Nanobody design against an Actinomycetes DUF4280 protein

The target was a DUF4280 domain-containing protein from Actinomycetes.

Target sequence: MSGNLLTTAATVTCPHGGQATALPAQTRALAVGAPIDTQADLYTVAGCTFAVGGKPQPCVTIRWTGPSARIRAGGSPVLLQSSTGQCLSAEGVPQGPPNVTSVQQRVVGE

Starting nanobody, numbered sequentially rather than by an antibody scheme: EVQLVESGGGLVQPGGSLRLSCAASGRITNIIAMAWYRQAPGKGRELVAGIYSTGLTVYADSVKGRFTISRDNAKNTLYLQMNSLRPEDTAVYYCAAVGNVYDDSGNRPNRKTIYWGQGTLVTVSS

Folding the sequences together gives this model.
């Protein structure tokens, strides 16, 4: 899979409109002035209001499963706009894929 | 504003243990997640462990099974219990927190801010 590299400046949401933030695992490798995100990043989701039968079950993190096959930063595979993943509840229940809604357009990888 | 102050670093032999603390003060109710990072000489800062406000934890592969992150909400303090320490764990350890920033009018948050502590040095020497 190829695609634009994710950086901490990218906009990523859960399937329920929650906003994701990456705490980057490394800070030396940059793309367009921002740290490149990797599979080792700590992703947080805020503002998800998903509930099942009135019981709140919000997305809180993202587990990325399909990072770049070729490019690493800080010893971990980088994330691409095309990377696959799952948004997870606090219990680790998959709740659907993350949605990359904005990403830098200059640096592409596979 | 959130202020983070780390403590608990020091010199320890391989196989030893240390517990790091990070005291958080200020607008603590806006924190979404807290984490420990480390920076070894000549390297970039790397994530060690994180804990979400919901209690969910994550760890770097290199520290799984040896390090435990925890948070004491009554004391507003983040901890990192480090067991079975190795020379490669030598680094300055930083506390980090992710919070929402509201503008002066009280509108919905538009930005998330990462707050950093000053760091505490851990040296593991054989």
């Amino acid at each position: 899979m190829s695609g634009n590299l994710l950086t901490t400046a990218a906009t990523v949401t859960c399937p329920h409109g929650g906003q994701a933030t990456a705490l980057p695992a490394q800070t030396r490798a940059l793309a367009v002035g921002a740290p490149i995100d990797t599979q080792a990043d700590l992703y947080t989701v805020a503002g998800c209001t998903f509930a099942v039968g009135g019981k709140p079950q919000p997305c809180v993190t993202i587990r990325w499963t399909g990072p770049s096959a070729r490019i690493r930063a800080g010893g971990s595979p980088v994330l691409l706009q095309s990377s696959t993943g799952q948004c997870l509840s606090a219990e680790g229940v998959p709740q659907g894929p993350p949605n990359v809604t904005s990403v830098q357009q200059r640096v592409v990888g596979e | 504003e959130v202020q983070l102050v780390e403590s608990g670093g020091g010199l320890v032999q391989p196989g030893g243990s240390l517990r790091l603390s990070c005291a958080a003060s200020g607008r603590i109710t806006n924190i979404i997640a807290m984490a420990w990072y480390r920076q070894a000489p000549g390297k970039g800062r790397e994530l060690v462990a994180g804990i979400y406000s919901t209690g969910l934890t994550v760890y770097a592969d290199s520290v799984k099974g040896r390090f435990t992150i925890s948070r004491d909400n009554a004391k507003n303090t983040l901890y990192l219990q480090m067991n079975s320490l190795r020379p490669e764990d030598t680094a300055v350890y930083y506390c980090a927190a992710v919070g929402n920033v509201y503008d002066d009018s009280g509108n919905r948050p538009n930005r998330k801010t990462i707050y950093w502590g000053q760091g505490t040095l851990v040296t593991v020497s054989s």

All structures were model-generated and all binding effects were predicted from them, not measured.

1. The first design made the swap A35F in the binder's CDR1, where alanine only grazed target L42. Predicted binding was worse than that of the parent, the starting nanobody. No reliable pose emerged, so the cause was uncertain, though the ring may have needed more room than the site offered. The swap was dropped.

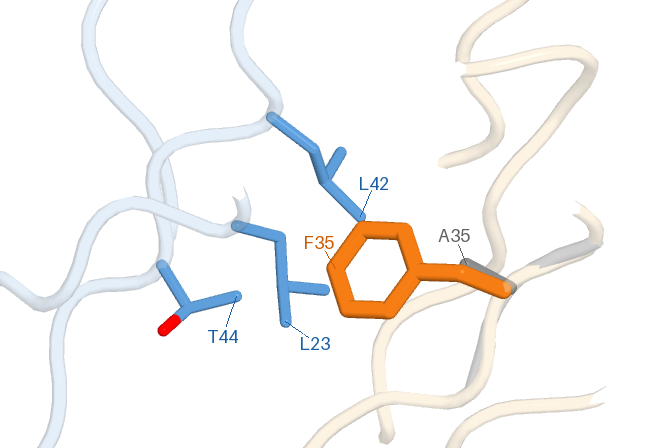
A35F laid onto the parent's pose, with the old side chain in gray, the new one in orange and target L23, L42 and T44 in blue. Throughout, dashed lines are the polar contacts of just the one model drawn; some don't hold up in repeat predictions, and the text doesn't count them.

2. A35W+L56W replaced the same alanine beside target L42, along with a CDR2 leucine that had no consistent target contact. The pair was expected to weaken binding and was not kept. The model could not place this binder with confidence. Crowding at position 35 was again plausible, but neither tryptophan was tested alone.

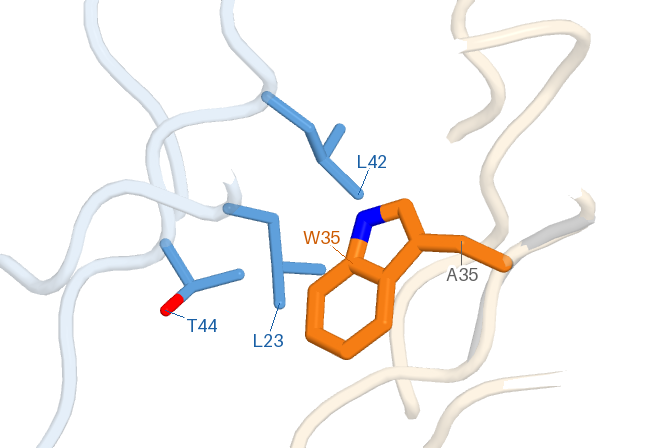
A35W laid onto the parent's pose, beside target L23, L42 and T44.

3. G50R put a long, charged side chain on a CDR2 glycine that brushed target L42. The prediction for this swap was weaker binding, and the parent stood. With no dependable pose to inspect, one could only infer that arginine was awkward to fit beside a nonpolar leucine.

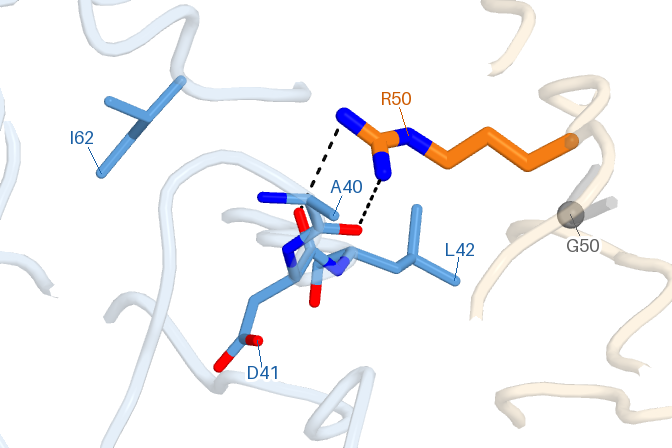
G50R with target A40, D41, L42 and I62.

4. T54N changed a CDR2 threonine that rested against target A90. Modelled binding was on par with the parent's. Asparagine kept that contact and added a hydrogen bond to the backbone of target S89, which may only have repaid the cost of taking the amide out of water. Threonine stayed.

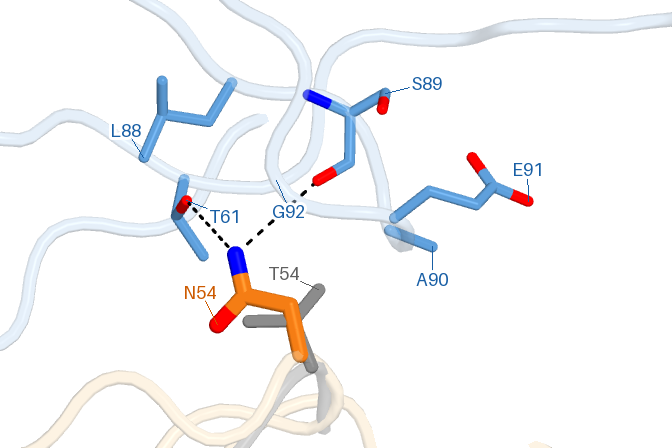
T54N near target S89, A90 and E91, with the parent laid onto the new pose.

5. Y52I+K112R changed CDR2 and CDR3 together. Binder Y52 had packed against target L42, Y43, T44 and T61, hydrogen-bonding to T61 and the Y43 backbone, while binder K112 lay against target Q19, T21 and A46. The pair was predicted to strengthen binding greatly and became the parent.

I52 kept target L42 and T44, and R112 kept T21. Binder Y37 lost its hydrogen bond to the target L23 backbone, and binder L47 came off target L42. These sparser contacts did not explain the gain, and neither swap could be credited alone.

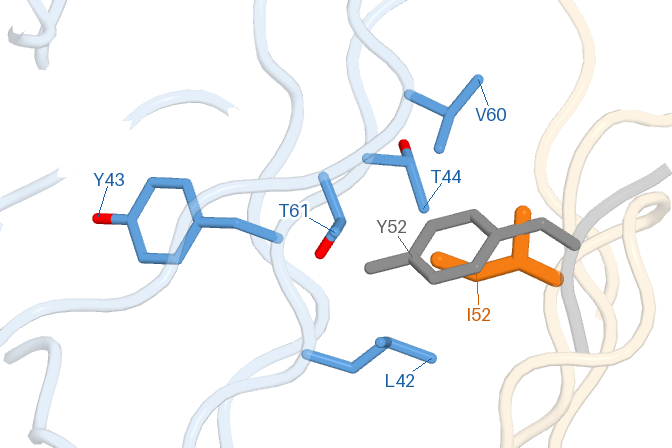
Y52I with target L42, Y43, T44, V60 and T61.

6. V98W enlarged a CDR3 valine that sat against target T21 and L23. The computed result was much weaker binding, so valine was retained. No trustworthy pose was found. Since valine already reached the target, the indole ring probably had too little space.

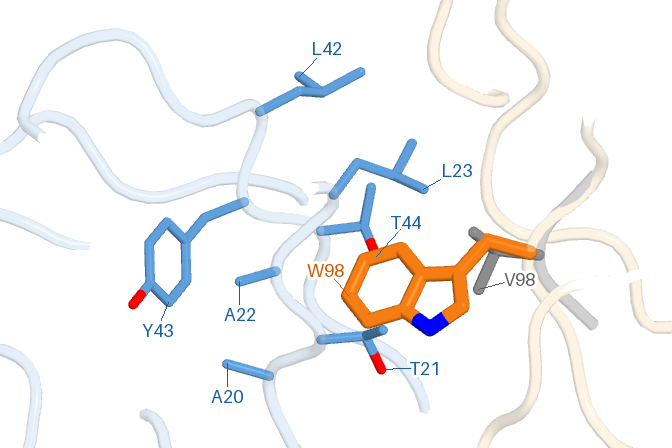
V98W laid onto the parent's pose, near target T21, L23 and T44.

7. N100D+N110L altered two CDR3 asparagines: N100 had no lasting target contact, and N110 just reached target Q19. Predicted binding was better than the parent's, and both swaps were carried forward. Neither new residue held a steady contact, and binder R112 lost its packing against target T21. The contacts left the gain unexplained, although a change in loop shape or charge was possible.

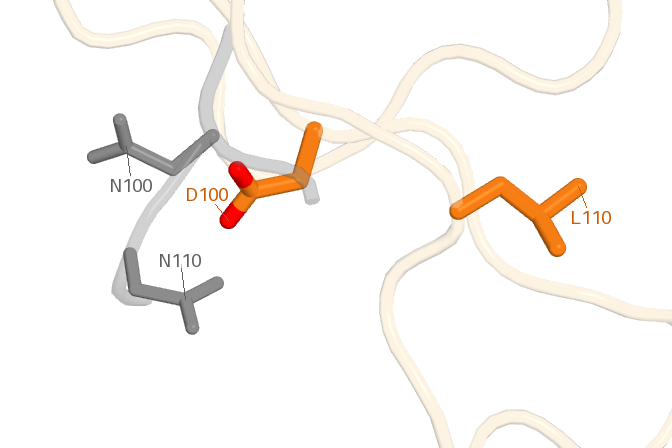
N100D+N110L with the parent laid onto the new pose and no target residue near enough to draw.

8. T54N was tried on the new parent, in which threonine touched target V60 as well as A90. The swap was expected to weaken binding and was discarded. Asparagine kept both contacts and binder R112 returned to target T21, but the earlier hydrogen bond to target S89 was absent. Without it, the amide may have been a poorer neighbor than threonine for this nonpolar patch.

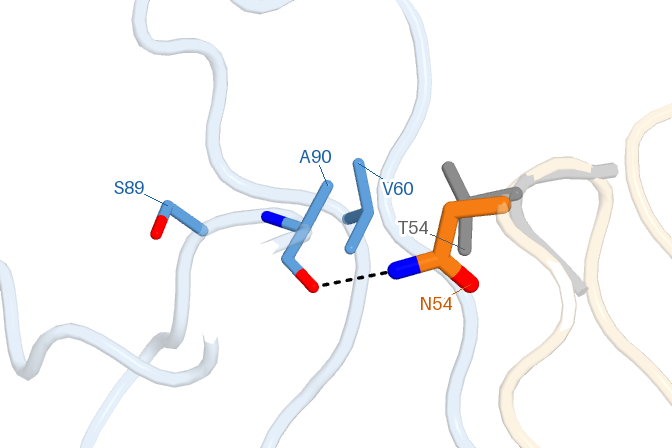
T54N with target V60, S89 and A90.

9. I52V removed one carbon from the CDR2 isoleucine, which then lay against target L42 and V60. The prediction was a large loss of binding, and isoleucine stayed. Valine touched target L42 and T44 but no longer V60, suggesting that it was too short to fill the site.

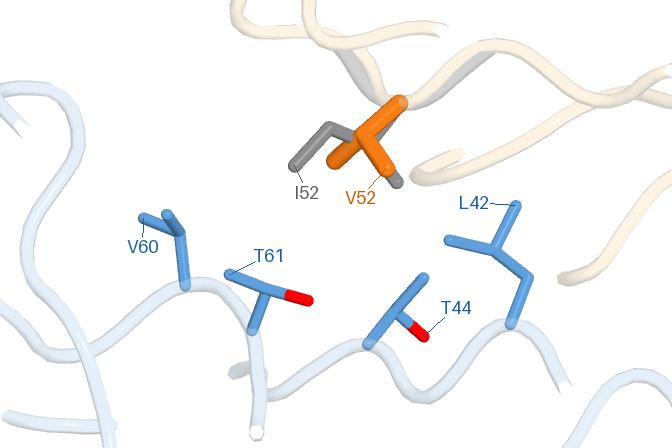
I52V with target L42, T44, V60 and T61.

10. R112Q replaced a CDR3 arginine that only skimmed target T21 and A46. Modelled binding was better than the parent's, and this design took its place. Glutamine packed against target T21. A shorter, neutral side chain may have settled more easily onto this uncharged stretch of strand.

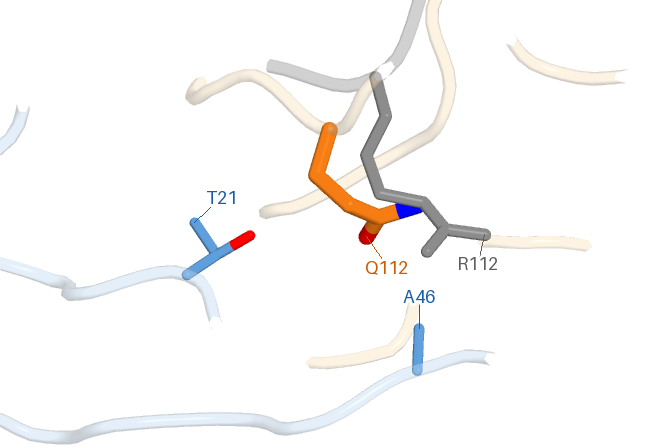
R112Q with target T21 and A46.

11. I32T put a hydroxyl into CDR1, where isoleucine leaned on target T44. The swap was predicted to strengthen binding and was kept. Threonine preserved the packing and added a hydrogen bond to T44. Binder A33 and V98 also closed onto that residue and binder I52 reached target T61, although binder R45 stopped packing against target T27. The smaller polar residue probably allowed a closer fit around T44.

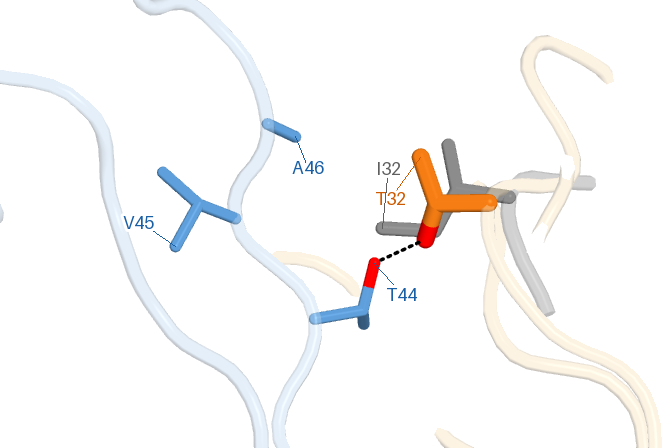
I32T with target T44, V45 and A46.

12. V98R changed the CDR3 valine that now spanned target T21, L23 and T44. The computed effect was much weaker binding, and the parent stood. Arginine packed against target T21 and hydrogen-bonded to it and to the A22 backbone, but gave up L23 and T44. Binder T32 and A33 also lost their packing against T44, and binder R111 lost its hydrogen bond to the target T8 backbone. The new polar contacts apparently could not repay the disrupted fit.

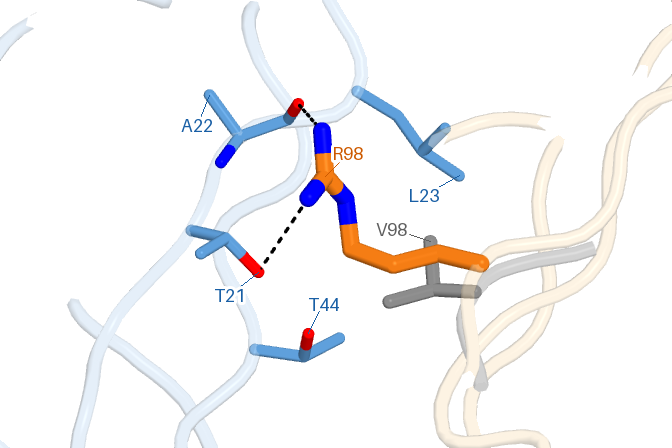
V98R with target T21, A22, L23 and T44.

13. I114L moved the branch point of a CDR3 side chain resting on target L23. Predicted binding matched the parent's, so the swap was not adopted. Leucine kept L23, binder A33 joined it there and binder R45 regained its packing against target T27, while binder I52 lost target T61. Either isomer seemed able to cover L23.

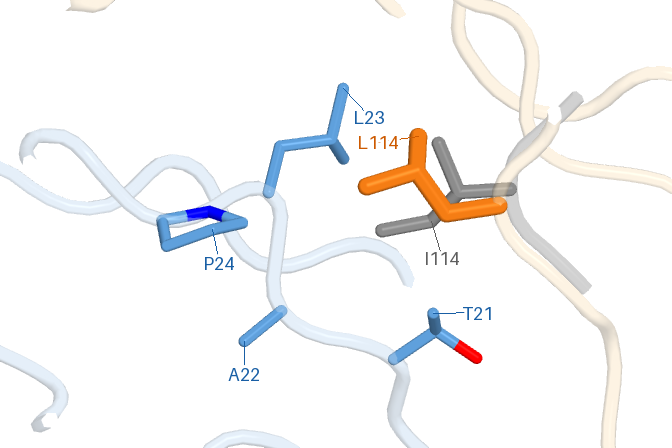
I114L with target T21, A22, L23 and P24.

14. G50Y+I51W placed aromatic rings at adjacent CDR2 positions, each previously in marginal contact with target L42. The pair was expected to weaken binding sharply and was dropped. Y50 packed against L42, while W51 found no stable target partner. Binder A33, I52 and V58 lost target T44, V60 and L42, respectively. The added bulk likely displaced these neighbors, though the share of each swap was unknown.

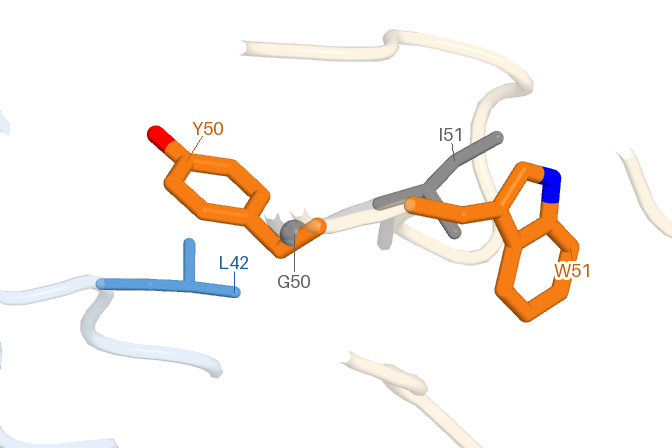
G50Y+I51W with target L42.

15. I52Y restored the original tyrosine where isoleucine touched target L42, V60 and T61. The prediction left binding about as it was, and isoleucine was retained. Tyrosine packed against target L42, T44 and T61 and hydrogen-bonded to the Y43 backbone. Binder L47 regained target L42, but binder A33 and V98 lost target T44, and binder T54 lost target V60.

Tyrosine and isoleucine appeared to offer comparable ways of filling the site. That cautioned against assigning the gain in design 5 to Y52I alone.

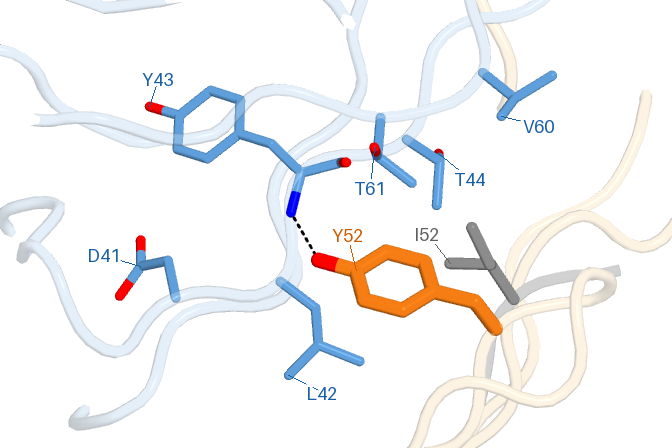
I52Y with target L42, Y43, T44, V60 and T61.

16. A35M+Q112H replaced a CDR1 alanine that lightly touched target L23 and a CDR3 glutamine now resting on target A46. Modelled binding was far worse than the parent's, and neither swap was kept. M35 packed against L23, while H112 kept A46 and hydrogen-bonded through its backbone to target T21. Binder I52 traded target V60 and T61 for T44, which binder A33 lost. Crowding at position 35 would have fit the earlier results, but histidine could not be ruled out.

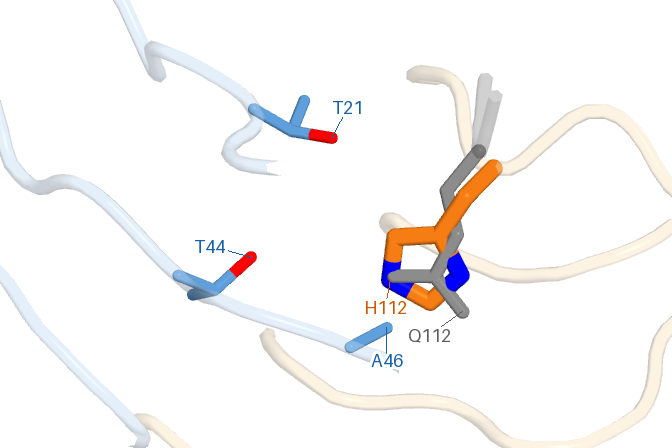
Q112H with target T21, T44 and A46.

17. I114V shortened the CDR3 isoleucine lying against target L23. The swap was expected to leave binding essentially unchanged, and the parent stayed. Valine still reached L23, suggesting that nonpolar character mattered more here than exact shape.

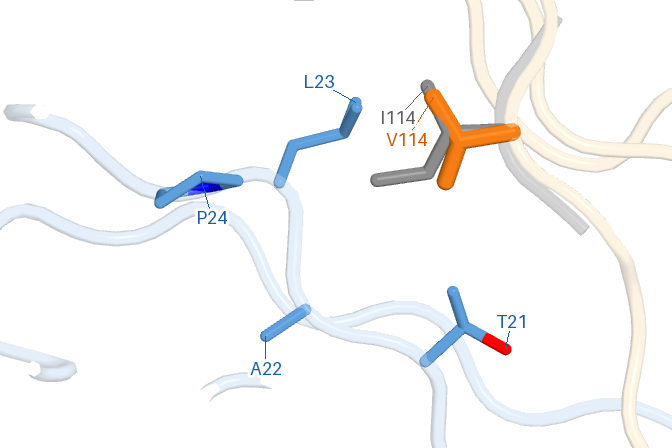
I114V with target T21, A22, L23 and P24.

The best overall was design 11, carrying I32T+Y52I+N100D+N110L+K112Q relative to the start. Its predicted binding was far better than the starting nanobody's, and its interface was modelled with confidence.

Final sequence: EVQLVESGGGLVQPGGSLRLSCAASGRITNITAMAWYRQAPGKGRELVAGIISTGLTVYADSVKGRFTISRDNAKNTLYLQMNSLRPEDTAVYYCAAVGDVYDDSGNRPLRQTIYWGQGTLVTVSS

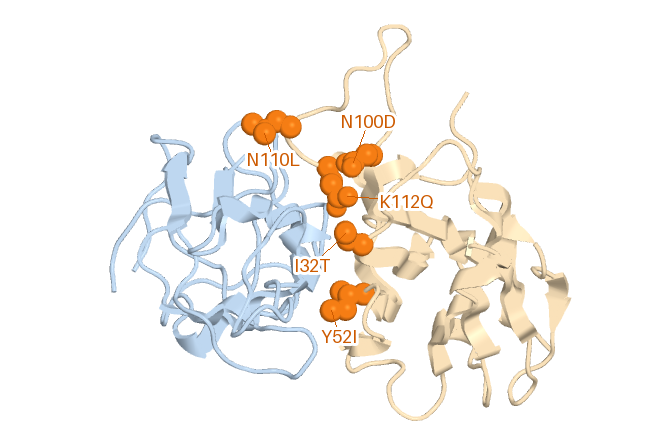
The final complex, with the target in pale blue, the binder in pale orange and side chains that differ from the start as orange spheres.

The predictions favored a close fit of mostly compact, uncharged side chains against the target's strands. Around target T44, that meant threonine at binder position 32 for hydrogen bonding, alanine at 33, and valine at 98, which also covered target T21 and L23. Position 52 needed the reach of isoleucine or tyrosine over target L42 and its neighbors, supported by binder T54 and V58. Glutamine was preferred to arginine at 112, while 114 accepted isoleucine, leucine or valine against target L23.

Other contacts in the final model were never tested by a swap. Binder framework residues Y37, G42, R45 and L47 held the target loop from P24 to R28, largely through hydrogen bonds involving backbone atoms, and binder R111 bonded to the backbone of target T8, A9 and A10.

The predictions argued against shortening position 52 to valine, putting tryptophan or arginine at 98, and enlarging A35 or G50, though some of the evidence on those last two came from paired swaps. They also gave little reason to pursue an extra hydrogen bond at the expense of the surrounding packing.